A minibinder against the tRNA modification protein TsaE

The target was the tRNA threonylcarbamoyladenosine biosynthesis protein TsaE from the Terrabacteria group, with the sequence MLSITGAAAMRQLGIRLAAGLRGGDVLLLHGDLGAGKTTLTQGIAAGLRVPEPVQSPTFGLVAEHDGVAADGSPVRLYHLDLYRLDDPAGLEALGFDRYADPDDGISVIEWPERAAGWLPERYLLVTIGHAGVDERSVGIRAVGATDVPDAGMAGSPGADTRDQSVRDER

The starting design was a 70-residue minibinder with the sequence MNSPGAAYLMLVAEEIGIDFEEFYEKVKNLSDEELREYLEEKIGGSYSDERIAKMVKKIKPSLEKVRKEQ

Predicted complex (target, then binder):
Amino acid sequence: MLSITGAAAMRQLGIRLAAGLRGGDVLLLHGDLGAGKTTLTQGIAAGLRVPEPVQSPTFGLVAEHDGVAADGSPVRLYHLDLYRLDDPAGLEALGFDRYADPDDGISVIEWPERAAGWLPERYLLVTIGHAGVDERSVGIRAVGATDVPDAGMAGSPGADTRDQSVRDER
Amino acid sequence: MNSPGAAYLMLVAEEIGIDFEEFYEKVKNLSDEELREYLEEKIGGSYSDERIAKMVKKIKPSLEKVRKEQ
């Protein structure tokens, strides 16, 4: 478990996670409303050098972005937010399998518990819990993979950025 | 639960709408067929039979991993 204090620290965690991401990777962001999932996604997008502002896709459920992985290779970022998904049966119409197995892209999926029956064999699960007003606990677990990106676990920025706060998000 | 085996089970429990402990106690001793029937009852309206079968295949190894870590 990492301790993350403030939005800047959450964003920096996202930047560090991006350094370990490759095409084909799937990140699942699990946490309550306002936990910091979109802030973490914005950090990931920044680490992948996505030039436009990244915001929750809302009613469209999916936003696609062009980025660059740490090794310089071009990569697609698929940002999904399943908060407004009414029924998992709608995932067929969305073509969710493309995002669950993104080939040369990277998928970041907020609210993955709304699609538990569609999840791939391999993913990185990020669980964000509240630990105080501006404090979050972050657990990172690999499912089906042998390696977890170490981009912040040993050198967590959370304790050193307490003057920043994590704001409510979708 | 910080176990890698618990990660998938937690997401399934969340989708069903029960806590992890309740889900685990309900399913830990079910056969494959009993687990399929349980999932069909709880979320079958949201998933095809093929998706339910895939969930069973993911849940069973996950249960075993959690049991070994207890």

The site centred on a target loop running from A116 to E121, flanked by strands bearing H30 and R141 and by helices bearing P88 and E113. From the binder's first helix, Y8 and E15 hydrogen-bonded to the loop backbone, while M10 and L11 lay against target H30. Binder S46 and Y47 met target P88, and Y47 also reached the loop, as did R51, M55 and K58 of the fourth helix. All structures and changes in binding described here were computed, and none was checked by experiment.

The first design carried the binder swaps N2S+M10I+R36E+K58Q, and its predicted affinity was lower than that of the start. M10 had rested on target H30, and K58 had hydrogen-bonded to the backbone of target L119; N2 and R36 had made little or no contact. The variant could not be placed reliably on the target, so the cause remained open.

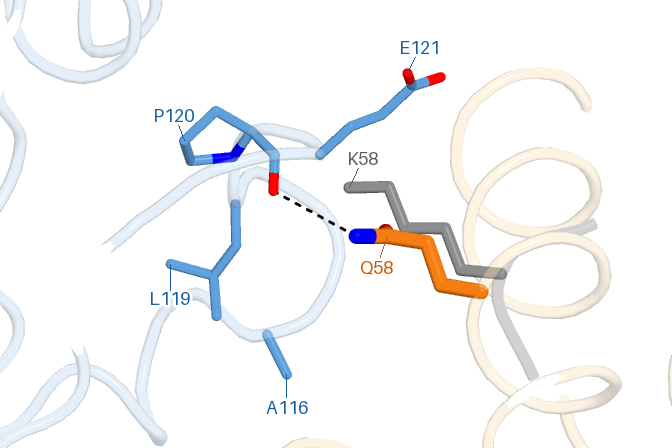
K58Q beside target L119, P120 and E121, with the old side chain in gray, the new one in orange and target residues in blue. These views use one predicted model apiece and draw its polar contacts as dashes; the discussion ignores those that don't recur across predictions.

With N2D+Y8M+L11R+S46W, predicted affinity was much lower than for the start. No trustworthy pose emerged, but several swaps were plausible causes. Y8M removed the hydroxyl that had bonded to target A116, L11R put a charge where leucine had packed against target H30 and E113, and S46W replaced a small hydrogen-bonding partner of target D87 with a bulky ring.

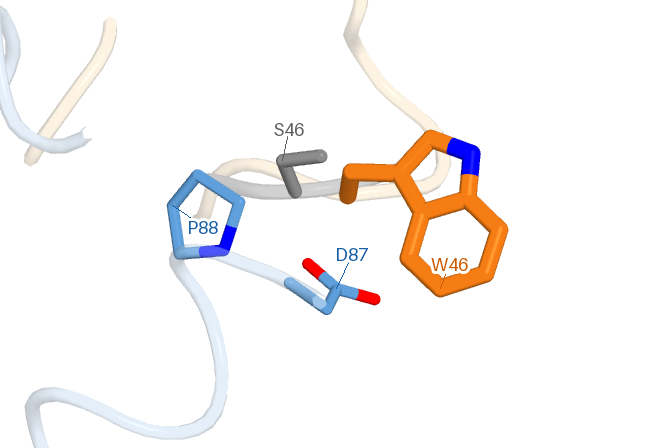
S46W near target D87 and P88, with the variant laid onto the earlier design's pose.

The single swap E15Q raised predicted affinity. Glutamine kept the hydrogen bond to the backbone of target A116 and added packing against target R114. A neutral amide can donate hydrogen bonds to backbone carbonyls, and it probably sat more comfortably than a carboxylate near target E113. This became the best design so far.

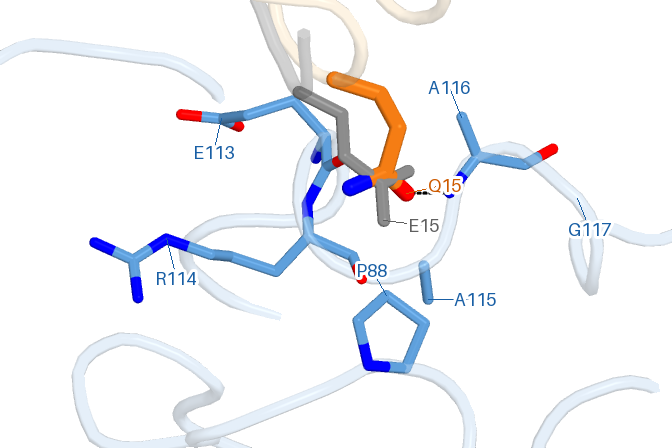
E15Q with target E113, R114 and A116.

Adding N2K+G5A+K58E+K68E to it lowered predicted affinity sharply and left the pose uncertain. Binder N2 had made a backbone hydrogen bond to target R141, while G5 and K68 had no lasting contacts. Glutamate at position 58 could not have donated lysine's hydrogen bond to target L119, although its share of the loss was unknown.

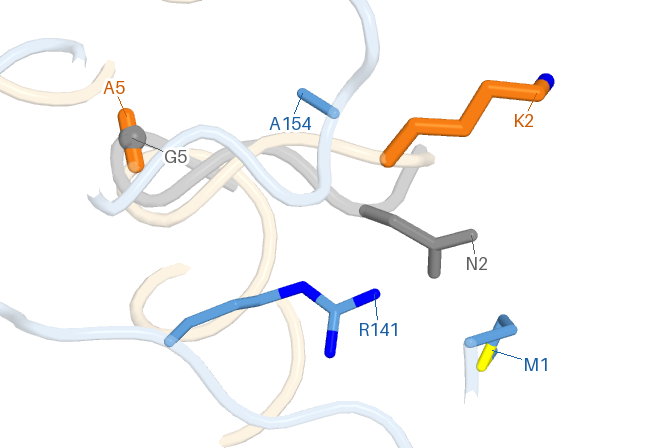
N2K+G5A near target M1, R141 and A154, with the variant laid onto the earlier design's pose.

Y8F alone gave a much lower predicted affinity. The ring still lay against target L119, but the hydrogen bond to the backbone of target A116 was gone. Because the side chains differ only by a hydroxyl, this was good evidence that the polar tip of binder Y8 mattered and that aromatic packing could not stand in for it.

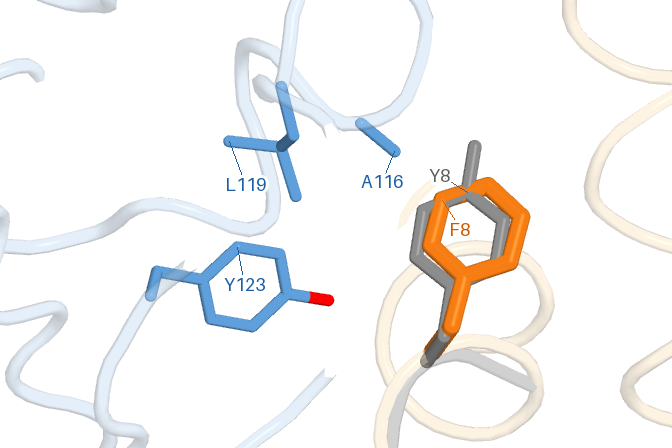
Y8F with target A116, L119 and Y123.

For A7M+S46K, predicted affinity fell far below that of the best design so far. Binder A7 had only grazed target L125 and V143, and S46, in the third helix, had fitted against target D87, P88 and A89. Longer side chains may have crowded either spot, but there was no dependable model to show it.

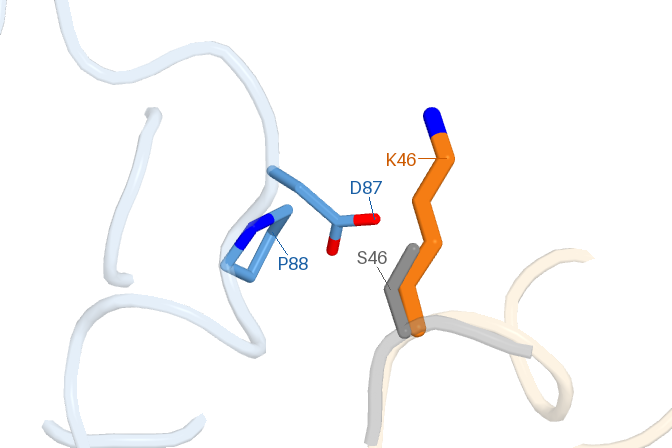
S46K beside target D87 and P88.

The pair S46N+K58Q lowered predicted affinity. Asparagine stayed against target P88 but lost the hydrogen bonds to target D87 and A89. Glutamine kept the bond to the backbone of target L119 and also reached that of P120, while giving up a positive charge near target E121. Either loss could have outweighed the added bond.

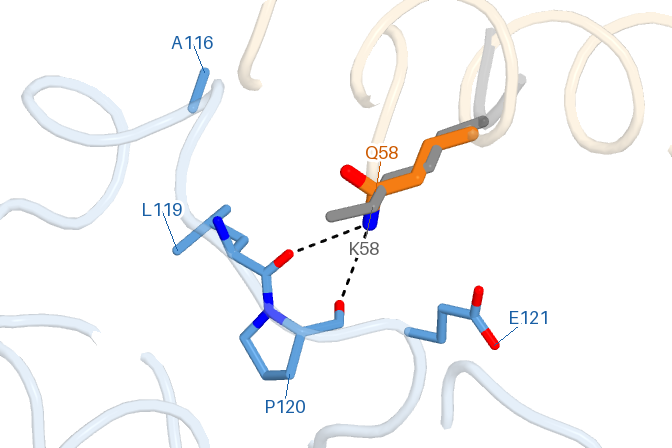
K58Q with target A116, L119, P120 and E121.

When Y47M was tried, predicted affinity dropped steeply. This tyrosine, in a binder loop, had packed against target P88, G117 and W118 and hydrogen-bonded to the backbone of A116 and G117. Methionine retained only the W118 contact, and binder S46 came away from P88. New interactions elsewhere, including a salt bridge from binder R51 to target E92, apparently did not make up for the ring and its hydroxyl.

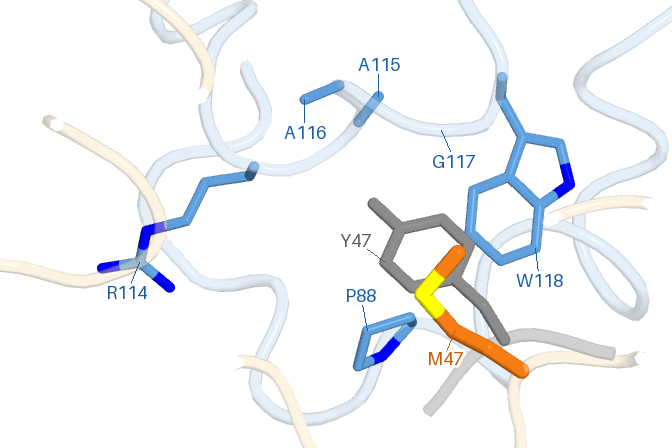
Y47M among target P88, A116, G117 and W118.

The design with E14S+E40Q had higher predicted affinity. Binder E14 had hydrogen-bonded to target H30, but had also held its negative charge close to target E113. Serine kept contact with E113 without that repulsion, while binder L11 gained packing on target L125 and Q15 on E113. Position 40 stayed clear of the target, making E14S the likelier cause, though it was not tested alone. Both swaps joined E15Q in the best design so far.

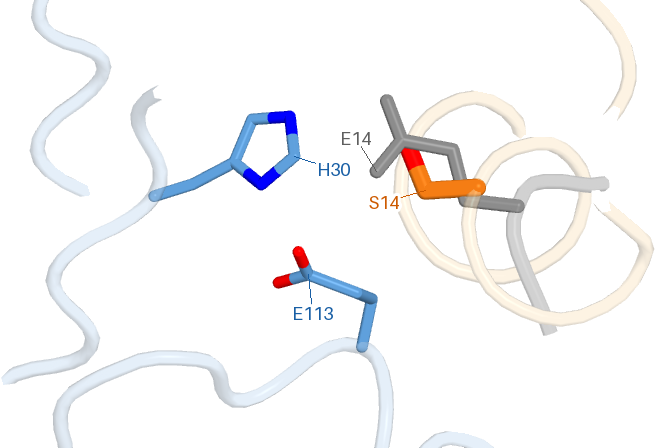
E14S beside target H30 and E113.

N2E+M10S+V12L+G45E left predicted affinity much lower. The binder lost the backbone hydrogen bond from position 2 to target R141, and serine at position 10 no longer reached target H30. The larger L12 packed against target A116, but binder M55 lost its own contact there, and E45 found no steady partner. The cost could not be assigned to any one swap.

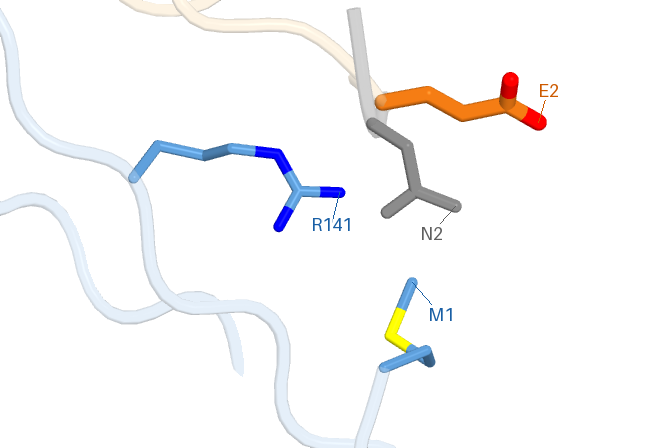
N2E with target M1 and R141.

A large fall in predicted affinity followed A7I+Y8I. The binder could not be positioned with confidence. Isoleucine at position 8 lacked the hydroxyl that had bonded to target A116, so the result agreed with Y8F, and extra bulk at position 7, near target L125 and V143, may have added to the loss.

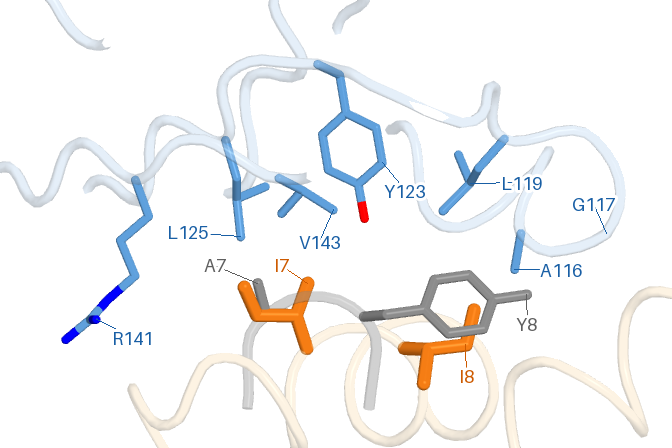
A7I+Y8I with target A116, L119, L125 and V143.

With N2K+I18E+K58E+R67K, predicted affinity was far lower, and the pose was unresolved. Binder I18 and R67 had made no stable contact with the target. As in the earlier design containing N2K+K58E, a lysine was introduced near target R141 and a glutamate near target E121. Repulsion between like charges was a reasonable inference at either place.

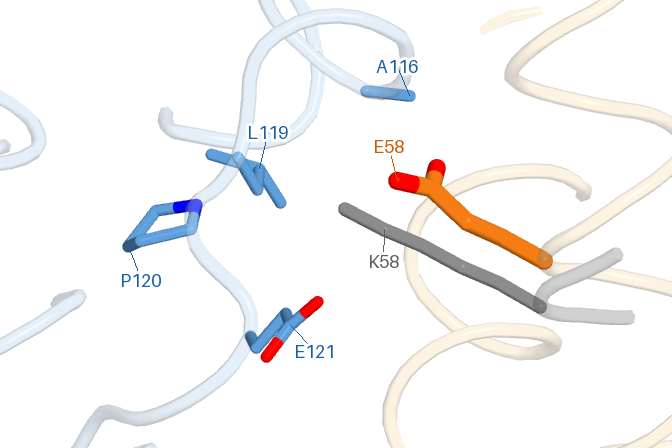
K58E near target L119, P120 and E121.

Q15V on its own greatly reduced predicted affinity. Short, nonpolar valine could not hydrogen-bond to the backbone of target A116 and only brushed the surface that glutamine had covered. Binder Y47 also lost its bonds to target A116 and G117. Glutamate and glutamine had both supported those bonds, which suggested that a long polar side chain here helped to seat the tyrosine.

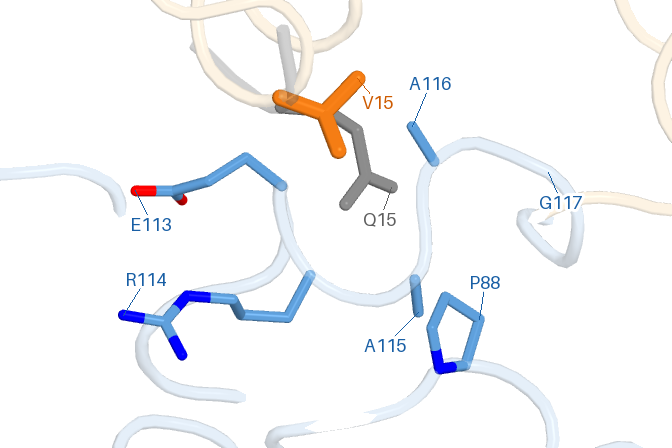
Q15V with target E113, R114, A116 and G117.

S46I+Y47T gave lower predicted affinity than the best design so far. Isoleucine made only glancing contact with target P88, and threonine kept none of the tyrosine's interactions. Binder Q15 shifted its hydrogen bond from the backbone of target A116 to that of E113. Together with Q15V, this suggested that binder positions 15 and 47 depended on each other to hold the loop.

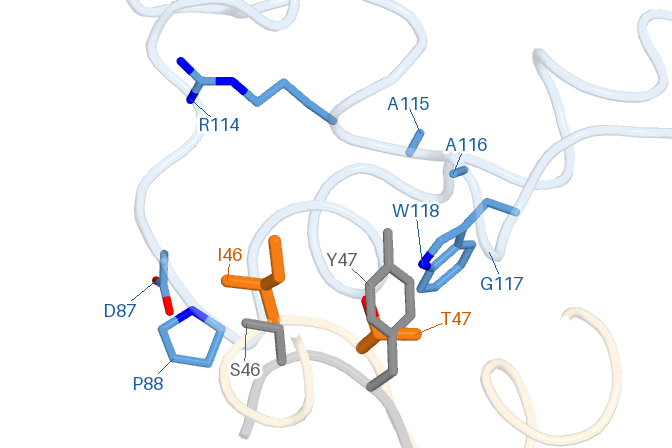
S46I+Y47T with target P88, A116, G117 and W118.

After M10L+P61R, predicted affinity was higher. Leucine preserved the packing against target H30, and arginine formed a salt bridge with target E121 where proline had made no steady contact. Removing a proline may also have steadied the fourth helix. The contributions were not separated, and both swaps were carried forward.

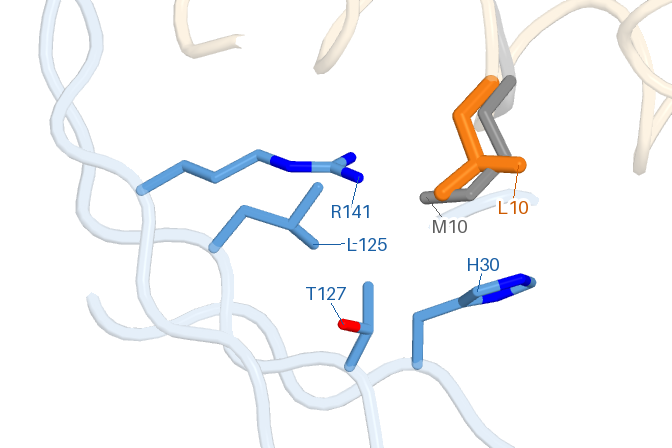
M10L with target H30, L125, T127 and R141.

Adding M1L+A6S+F20V+K58R raised predicted affinity. Binder R58 kept the hydrogen bond to the backbone of target L119, and added packing on that residue, a bond to the P120 backbone and a salt bridge with E121. Arginine's broad, charged end is well suited to such shared contacts. Binder S6 gained a hydrogen bond to target R141, which L1 just reached, while V20 stayed off the interface. Binder L11 also gained packing against target L119 and Y123. The contacts pointed to K58R and A6S, but neither was isolated, and all four swaps were kept.

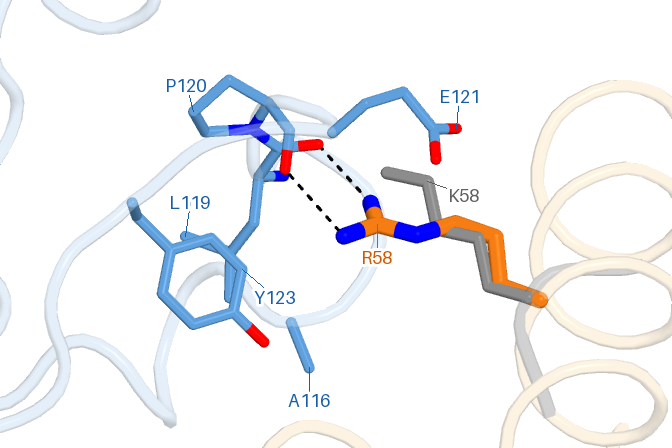
K58R with target L119, P120, E121 and Y123.

That design was the best overall, with a confidently modelled interface and a much higher predicted affinity than the start. It carried M1L+A6S+M10L+E14S+E15Q+F20V+E40Q+K58R+P61R, giving the sequence LNSPGSAYLLLVASQIGIDVEEFYEKVKNLSDEELREYLQEKIGGSYSDERIAKMVKRIKRSLEKVRKEQ

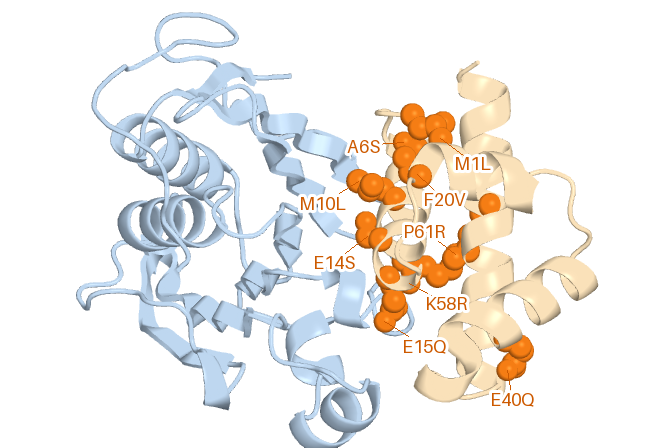
The whole final complex, with the target in pale blue, the binder in pale orange and side chains that differ from the start as orange spheres.

The predictions favored a binder that hydrogen-bonded to the exposed backbone of the target loop around A116 and G117. Tyrosines at binder positions 8 and 47 and glutamine at 15 had the clearest support, each from a single swap. Around them, the best model placed leucines at 10 and 11 against target H30 and its surroundings, a small serine at 46 against target P88, and R51 and M55 along the loop. With less certainty, since the swaps came in groups, the predictions favored arginines at 58 and 61 facing target E121, serine at 6 facing target R141, and a small neutral residue at 14 beside target E113.

They disfavored replacing either tyrosine, putting a short nonpolar side chain at position 15, and keeping acidic residues near target E113. Designs with glutamate or glutamine at 58, larger residues at 7 or 46, or a replacement for N2 also had lower predicted affinity, although those changes were only ever tried alongside others.